# Designing a minibinder for a 2'-5' RNA ligase superfamily protein

The target is a 2'-5' RNA ligase superfamily protein from Actinomycetes. The site considered here is a largely helical surface bordered by loops and a little strand, with both nonpolar and charged side chains.

Target sequence: MTARHHVTVHLDGPAAQAIDALRAVWDPVMRGIAPAHVTVVYPEETVDTPLLLERLRRVAAVTAPIPLAIGRITAADEGRGGVFALVDDPTGRLAALRTELLRPPQRHGRYPFHATIAHPRTAESPARCWDALRGHDLAVPVTAHEALWTVTDTSTRTVLARYPFRG

The binder is a 79-residue minibinder with three helices.

Starting design: MVLSLEEAMDLIAKLPINPTSDEIKDLAEKIAEVVIANSDKSPSVYHRLLVAAIEFLAGKIDDPSARERLLEVVRKYRR

Backbone model:
């Protein structure tokens, strides 16, 4: 299994509790692998890792803590492609961070911010999860205080570095 | 003492990684008590999510009597 590196924000408080509760029911395998999180940069978007991390260090240092909200539940392929809670970024600060990190030569994908409830490769019944949860909006606020550089394999996610938002 | 809807979500979040059928049953029964005790309150997202959780968890319970009692709660309180 090839290790995959991400830039993430881990959730805490009531937002993490909500995602963790849903995962405990619908995707206990994923609950055992990674804490509740939002991905900011995917491995496929990273061309120059040292440059990405230099940008992350610099931009995080001037970014204020980021208010977010865990919001509407959505799905890919009627749940078969996964079930997610969209993440609202009302100040635009998470999007601004992602934009700065993904300036050339990095590759900029089109991924709305989300927290995964049921992953298509680990969840037993992602279509049933979608049938049960569709139409719901969690509406749970959370403030992100740091970005993380992480590595994930089949069994665990490890935090390699932390970048506090000090702005 | 009956938990709030939010406290029930927190209890679910703390379920052990590889829970036994008995642990799943105990959790589902406690959540069902919360759903019943909060049945005359205004509708909330957590009420609907807890009912959905009971239904899914009931499918993982070995005890057929407990499973059926929980499914009766689901049928009665689904909104």
């Amino acid at each position: 299994m090839t290790a995959r590196h991400h830039v993430t924000v881990h959730l805490d408080g009531p937002a993490a509790q909500a995602i963790d509760a849903l995962r405990a029911v619908w995707d206990p395998v994923m609950r055992g692998i990674a804490p509740a999180h939002v991905t900011v940069v995917y491995p496929e978007e990273t061309v120059d890792t040292p440059l990405l991390l230099e940008r992350l260090r610099r931009v995080a240092a001037v970014t204020a803590p980021i208010p977010l909200a865990i919001g509407r539940i959505t799905a890919a392929d009627e749940g078969r492609g996964g079930v997610f809670a969209l993440v609202d970024d009302p100040t635009g600060r998470l999007a601004a961070l992602r934009t700065e990190l993904l300036r050339p030569p990095q590759r900029h994908g089109r991924y709305p911010f989300h927290a995964t409830i049921a992953h298509p490769r680990t969840a037993e019944s992602p279509a049933r999860c979608w049938d049960a949860l569709r139409g719901h909006d969690l509406a749970v606020p959370v403030t992100a205080h740091e970005a993380l550089w992480t590595v994930t394999d089949t069994s665990t996610r490890t935090v390699l570095a932390r970048y506090p938002f000090r702005g | 003492m009956v938990l709030s809807l939010e406290e029930a979500m927190d209890l679910i979040a703390k379920l052990p990684i590889n829970p036994t059928s008995d642990e799943i049953k105990d959790l589902a029964e406690k959540i069902a008590e919360v759903v019943i005790a909060n049945s005359d309150k205004s509708p909330s997202v957590y009420h609907r999510l807890l009912v959905a959780a009971i239904e899914f968890l009931a499918g993982k319970i070995d005890d057929p009597s407990a499973r059926e009692r929980l499914l009766e709660v689901v049928r009665k309180y689904r909104r």

All structures and binding outcomes here come from computation, and none has been tested by experiment. Every substitution is in the binder. Each mutant is made from, and compared with, the current lead, which at first is the starting design.

## Helices 1 and 3

If we introduce Ile12Ala, Pro16Lys, Ala53Ile and Phe56Tyr together, should we expect the binder to improve?

Result: No, expect a decline. These substitutions shrink a side chain in helix 1, add charge to the following loop and enlarge two side chains in helix 3. Neither the starting design nor the mutant has a reliable modelled position on the target, so contacts cannot explain the difference.

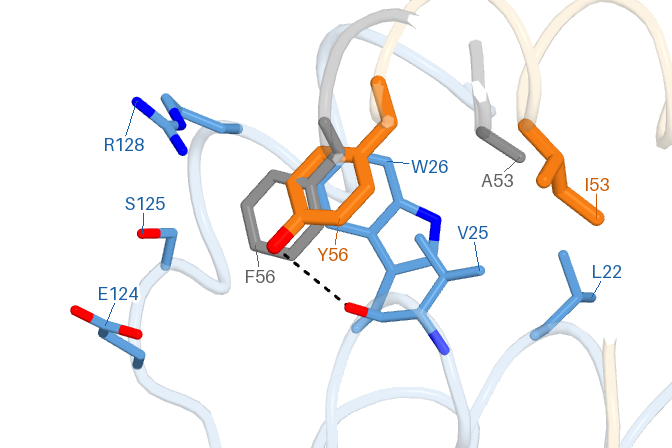
Phe56Tyr and Ala53Ile are shown with target Val25, Trp26 and Arg128, with old side chains gray, new ones orange and target residues blue. In every panel, a dashed line is a polar contact in that particular model; the text follows the consensus of the predictions, so the two can differ.

Is the interaction with the target likely to be reinforced by Val45Thr, in helix 3?

Result: Yes, likely reinforced. The binder now settles into a defined position, with Thr45 just brushing target His136, Asp137 and Leu138. Threonine keeps valine's branched shape but replaces a methyl with a hydroxyl, which may better suit this partly polar loop, though such light contact explains little. Val45Thr is carried forward in the current lead.

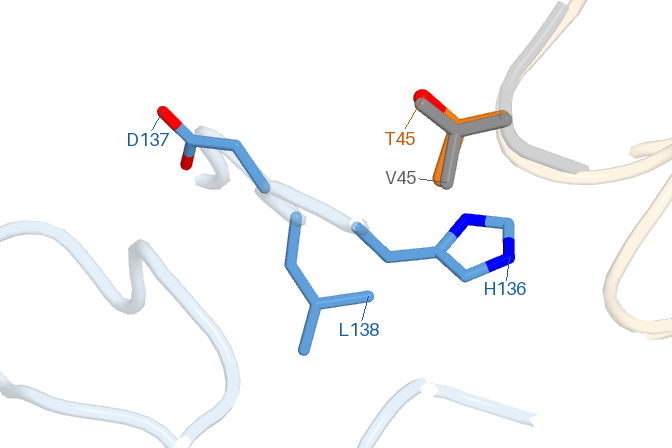
Val45Thr is shown with target His136, Asp137 and Leu138.

What is the verdict on Ala13Leu, in helix 1: tighter, looser or the same binding?

Result: Looser, by prediction. Ala13 rests against target Asp20 and Ala21, and its backbone hydrogen-bonds to target Arg31. Leucine keeps all of this and also reaches target Gln17, so the contacts alone do not account for the decline. Perhaps a small side chain lets the helices lie together more comfortably.

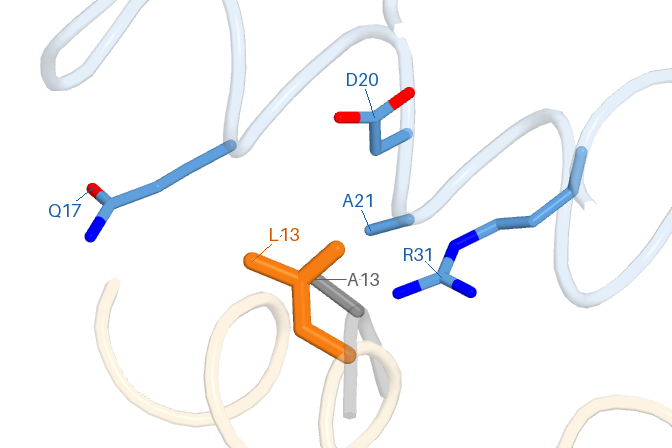
Ala13Leu is shown with target Gln17, Asp20, Ala21 and Arg31.

Is it true that Ala53Arg, in helix 3, would impair recognition of the target?

Result: True, recognition is predicted to suffer greatly. Ala53 sits against target Val25, whereas the arginine mutant cannot be placed with confidence. A long, charged side chain probably fits poorly where a methyl group meets a nonpolar surface.

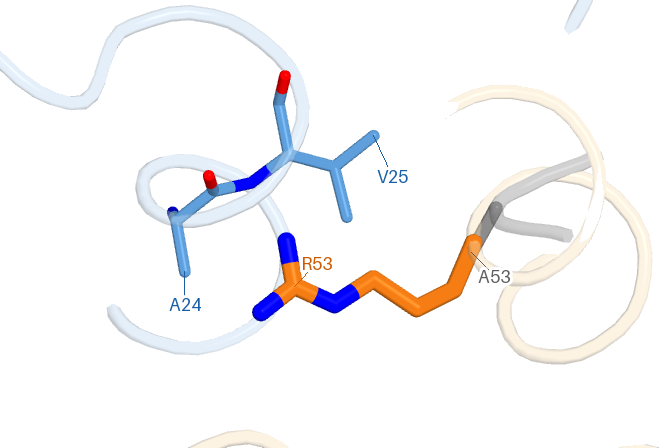
Ala53Arg is shown with target Ala24 and Val25.

## Helix 1, the following loop and the face of helix 3

How would you characterise the binding outcome of Ile12Glu, in helix 1?

Result: Severely impaired binding is predicted. Ile12 makes a nonpolar contact with target Ala21, and with glutamate the model no longer finds a dependable binding position. Burying a carboxylate costs it favorable interactions with water, and an alanine offers nothing in return, which suggests that position 12 should be hydrophobic.

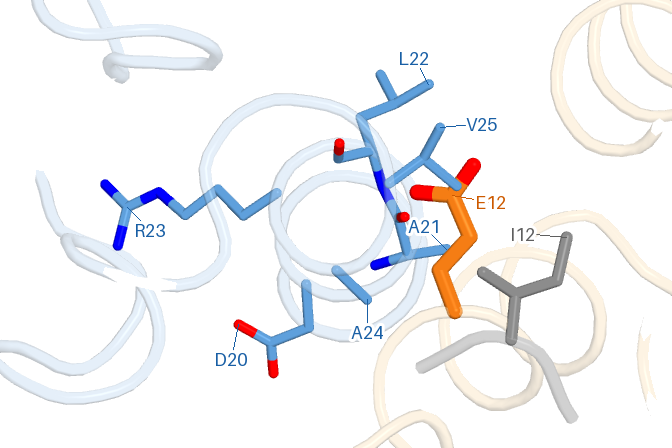
Ile12Glu, with the mutant overlaid on the earlier design's pose, is shown with target Asp20, Ala21 and Val25.

In which direction does Pro16Val, in the loop after helix 1, shift affinity for the target?

Result: Downward; affinity likely drops sharply. Pro16 only grazes target Arg31, yet the mutant has no well-defined placement. So light a contact hardly explains the loss. Proline restricts the backbone, and it may hold this loop in a shape that suits the target.

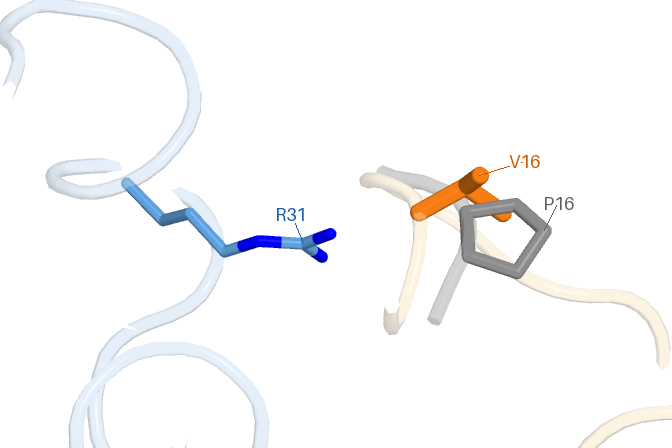
Pro16Val, with the mutant overlaid on the earlier design's pose, is shown with target Arg31.

If we introduce Met9Leu, Pro43Asp, Tyr46Glu and Leu49Phe, should we expect the binder to improve?

Result: No, expect a steep decline. In the current lead, Met9 in helix 1 meets target Ala21, while loop residue Pro43 has no lasting contact. In helix 3, Tyr46 skims target Val140 and Leu49 nestles against target Leu22, Leu133 and His136. The mutant's position becomes uncertain. Phenylalanine may crowd that mostly nonpolar patch, or the new acids may be unwelcome, but their effects cannot be separated.

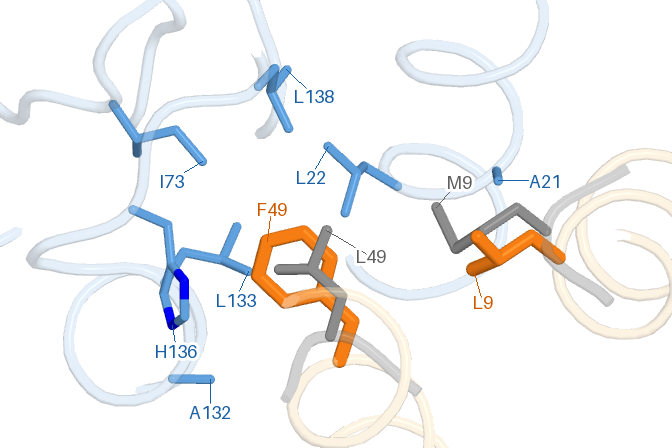
Leu49Phe and Met9Leu are shown with target Ala21, Leu22, Leu133 and His136.

Is the interaction likely to be reinforced by Lys60Glu, in helix 3?

Result: No, likely undermined, and badly. Lys60 forms a salt bridge with target Glu124, and after the charge reversal no convincing complex emerges. Glutamate would face a like charge and cannot donate hydrogen bonds as lysine does, either of which could explain the loss.

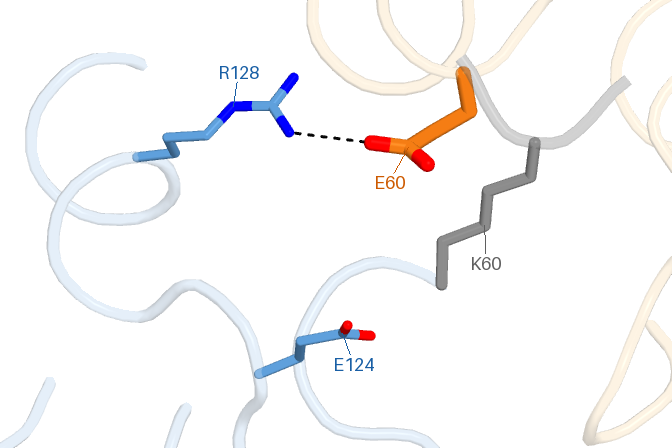
Lys60Glu is shown with target Glu124 and Arg128.

What is the verdict on Asp10Glu, Lys14Arg, Ile17Phe and Ala52Gln together: tighter, looser or the same?

Result: Much looser, according to the model. In helix 1, Asp10 hydrogen-bonds to target Gln17 and Lys14 lightly touches target Arg31. The binder's loop residue Ile17 lies against that same arginine, and Ala52 in helix 3 just reaches target Trp26 and Ala132. Every replacement is larger, so crowding is a plausible reason why the mutant lacks a clear placement, although none can be singled out.

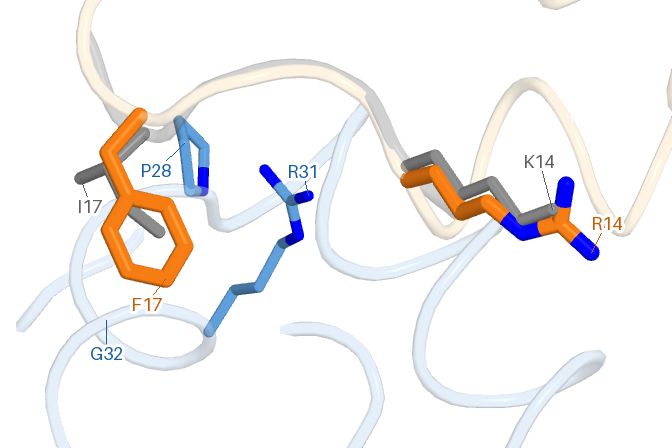
Ile17Phe and Lys14Arg are shown with target Pro28, Arg31 and Gly32.

Is it true that Ile17Lys, on its own, would impair recognition?

Result: True, recognition is expected to be impaired. Binder Ile17 leans on target Arg31, and with lysine the binding position is left unresolved. Arginine has a hydrocarbon stem that a compact nonpolar side chain can cover. Lysine probably does this less well, and it also brings a like charge.

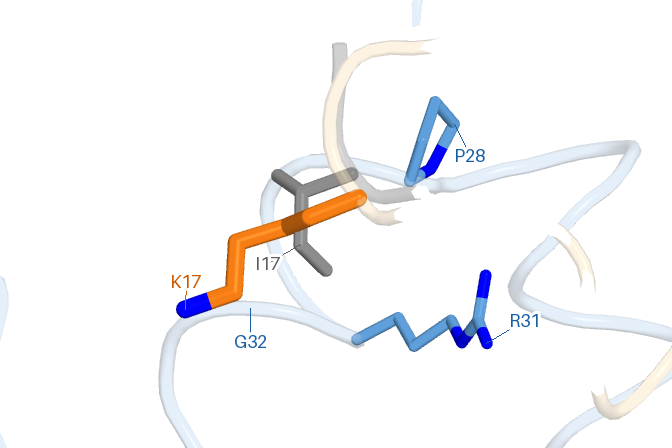
Ile17Lys is shown with target Pro28, Arg31 and Gly32.

## Helix 3 and the neighboring contacts

How would you characterise the binding outcome of Phe56Glu, in helix 3?

Result: Greatly improved binding is predicted. Phe56 lies against target Val25, Trp26, Ser125 and Arg128. Glutamate gives up Ser125 but keeps the others and adds a salt bridge with Arg128. Its short hydrocarbon stem can apparently serve the nonpolar neighbors while its tip pairs with the arginine.

Other contacts shift too. Binder Ala52 now packs against target Trp26, and binder Met9 leaves target Ala21. Binder Lys60 exchanges its salt bridge with target Glu124 for a hydrogen bond to the backbone of target Val25, so that earlier bridge appears dispensable. Phe56Glu joins Val45Thr in the current lead.

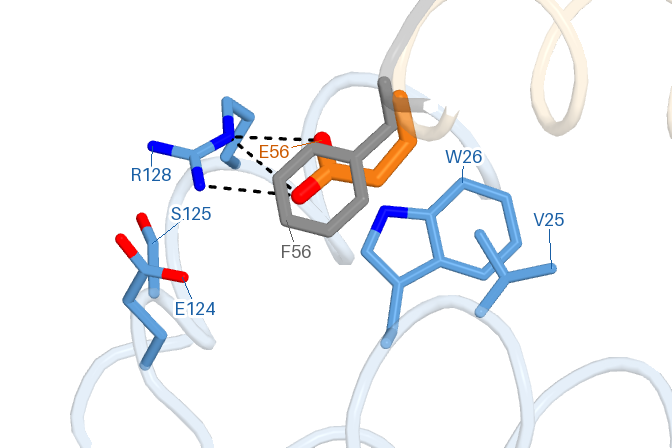
Phe56Glu is shown with target Val25, Trp26, Ser125 and Arg128.

In which direction do Asp10Glu, Ile17Glu, Ala52Val and Lys60Leu together shift affinity?

Result: Downward; affinity likely falls a long way. These positions supply the hydrogen bond to target Gln17, packing against target Arg31 and Trp26, and the hydrogen bond to the target Val25 backbone, respectively. The mutant cannot be reliably positioned. Leucine's side chain cannot donate a hydrogen bond, and valine may be too wide beside the tryptophan, but the cause is not isolated.

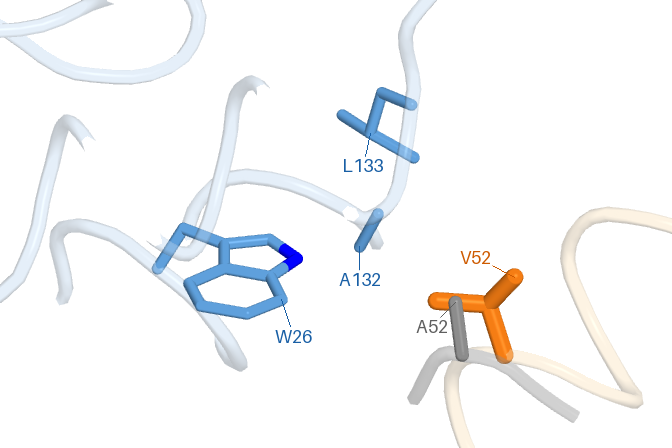
Ala52Val is shown with target Trp26, Ala132 and Leu133.

If we introduce Ala13Thr, Leu49Met, Ala52Leu and Leu57Arg, should we expect the binder to improve?

Result: No, expect a large decline. Ala13 fits against target Gln17, Asp20 and Ala21. Along helix 3, Leu49 meets target His136, Ala52 meets target Trp26, and Leu57 grazes target Val25. The mutant has no trustworthy placement. Enlarging both alanines may push the surfaces apart, and arginine brings charge near a nonpolar residue, though any of the substitutions could contribute.

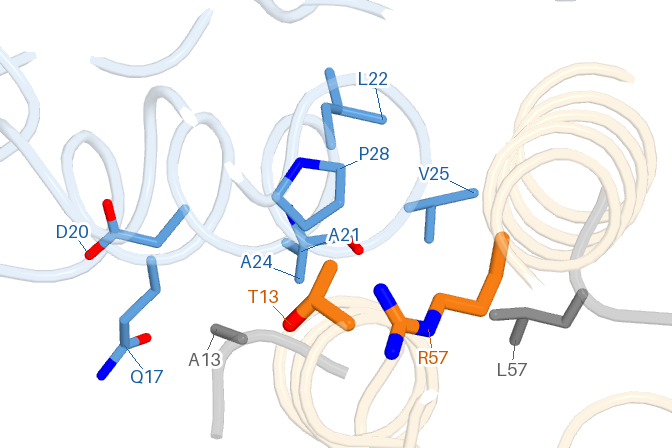
Ala13Thr and Leu57Arg, with the mutant overlaid on the earlier design's pose, are shown with target Gln17, Asp20, Ala21 and Val25.

Is the interaction likely to be reinforced by Ile17Glu, Arg48Phe, Glu56Ile and Lys60Phe together?

Result: No, likely undermined to a large degree. Binder Ile17 covers target Arg31, and Arg48 in helix 3 rests on target His136. Glu56 pairs with target Arg128, while Lys60 bonds to the target Val25 backbone. Nonpolar side chains at 56 and 60 can make neither polar link. That may be why the modelled complex becomes uncertain, but the other substitutions could share the responsibility.

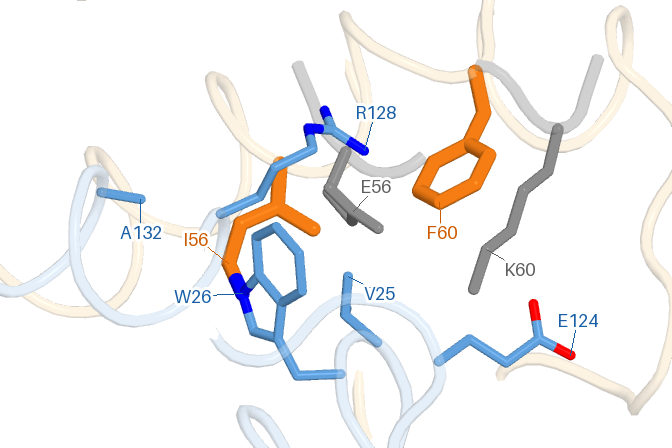
Glu56Ile and Lys60Phe are shown with target Val25, Trp26, Glu124 and Arg128.

What is the verdict on Ala8Gly, Lys14Asn, Ile31Val and Glu56Arg together: tighter, looser or the same?

Result: Looser, in the prediction. Binder positions 8, in helix 1, and 31, in helix 2, make no persistent target contact before or after. Asn14 brushes target Gln17 as well as the Arg31 that lysine touched. Arg56 still lies against target Val25 and Trp26 and forms a salt bridge with target Glu124, but it puts positive charge close to target Arg128, glutamate's former partner.

Elsewhere, binder Met9, Thr45 and Leu49 gain packing against target Leu22, His136 and Leu133, respectively. The hydrogen bonds from binder Asp10 and Lys60 disappear, as does Ala52's packing on target Trp26. Repulsion from Arg128 is a reasonable suspect, although the substitutions come as a group.

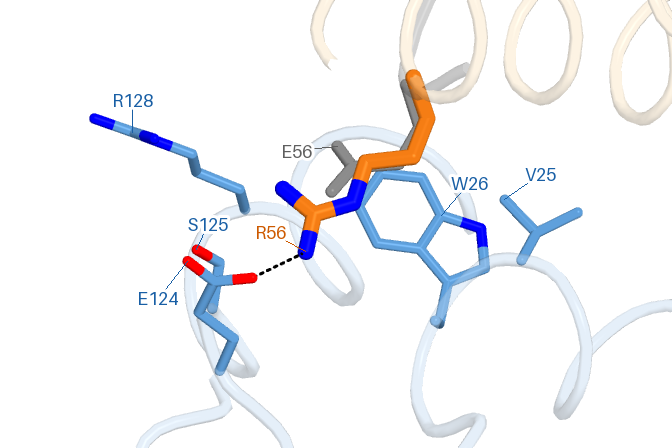
Glu56Arg is shown with target Val25, Trp26, Glu124 and Arg128.

## Helix 1 and positions outside the interface

Is it true that Asp10Ala, Ile12Leu, Lys25Ala and His47Phe together would impair recognition?

Result: Not true; recognition is predicted to improve. Ala10 loses aspartate's hydrogen bond to target Gln17 but stays in contact with it. Leu12 keeps isoleucine's contact with target Ala21 and extends to target Val25, while binder Leu15 gains packing against target Ala24. Binder positions 25, in helix 2, and 47, in helix 3, have no sustained target contact in either design.

Broader nonpolar packing may outweigh the lost hydrogen bond, and alanine's preference for helices could help, but no single substitution can take the credit. All four are carried into the current lead.

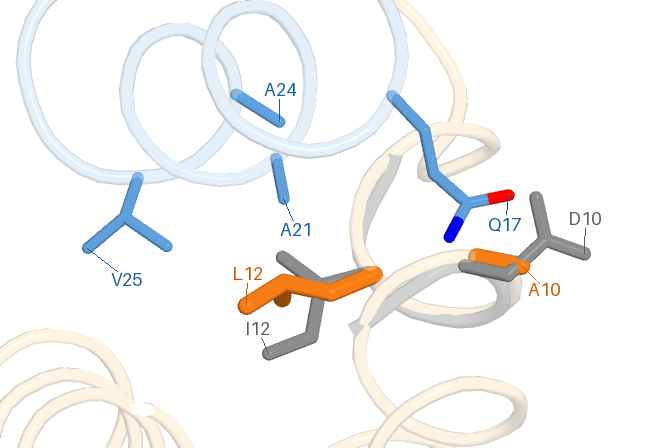
Ile12Leu and Asp10Ala are shown with target Gln17, Ala21, Ala24 and Val25.

How would you characterise the binding outcome of Ser4Thr, in the loop before helix 1?

Result: Essentially unchanged binding is predicted. Neither side chain keeps contact with the target, and both are small and carry a hydroxyl, so little difference is unsurprising. The current lead keeps Ser4.

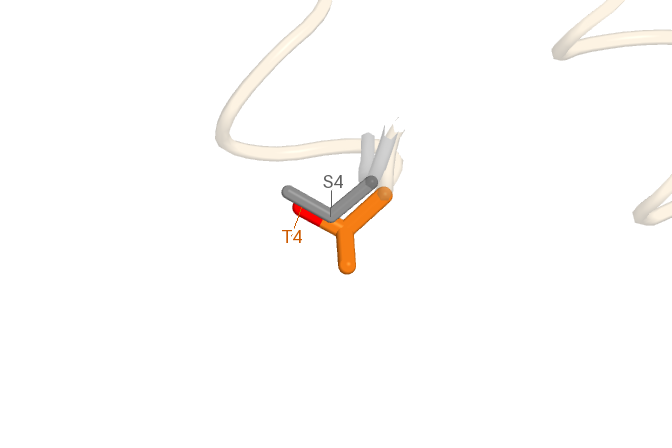
Ser4Thr is shown, with no target residue close enough to be drawn.

## What this target wants from a binder

The best design carries Asp10Ala, Ile12Leu, Lys25Ala, Val45Thr, His47Phe and Phe56Glu. It is predicted to bind far better than the starting design, and its interface is modelled with confidence.

Final design: MVLSLEEAMALLAKLPINPTSDEIADLAEKIAEVVIANSDKSPSTYFRLLVAAIEELAGKIDDPSARERLLEVVRKYRR

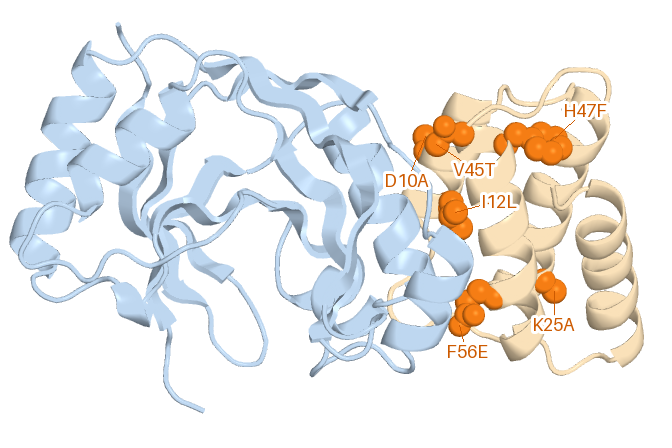
The whole final complex is shown with the target pale blue, the binder pale orange and side chains that differ from the start as orange spheres.

On helix 3, the predictions favor glutamate at 56, lying across target Val25 and Trp26 and pairing with target Arg128. They favor keeping Lys60 as a hydrogen-bond donor to the target Val25 backbone, and small side chains at 52 and 53. Binder Leu57 also covers target Val25, while binder Arg48 and Leu49 meet target His136, though these three and Ala52 are never varied alone. Threonine is preferred to valine at 45, despite making little contact.

On helix 1 and its loop, the predictions favor an aliphatic side chain at 12, such as leucine, against target Ala21 and Val25. They also favor alanine at 13, proline at 16 and isoleucine at 17. Alanine suffices at 10 beside target Gln17, and binder Leu15 rests on target Ala24. Target Arg31 is held by binder Ile17 and by backbone hydrogen bonds from binder Ala13 and Leu15.

The predictions argue against extra bulk at the closely fitting alanines, charge at binder positions 12, 17 or 53, an acid at 60 and, less certainly, positive charge at 56. Overall, they favor compact nonpolar packing around target Ala21, Val25 and Trp26, with an acidic partner for target Arg128.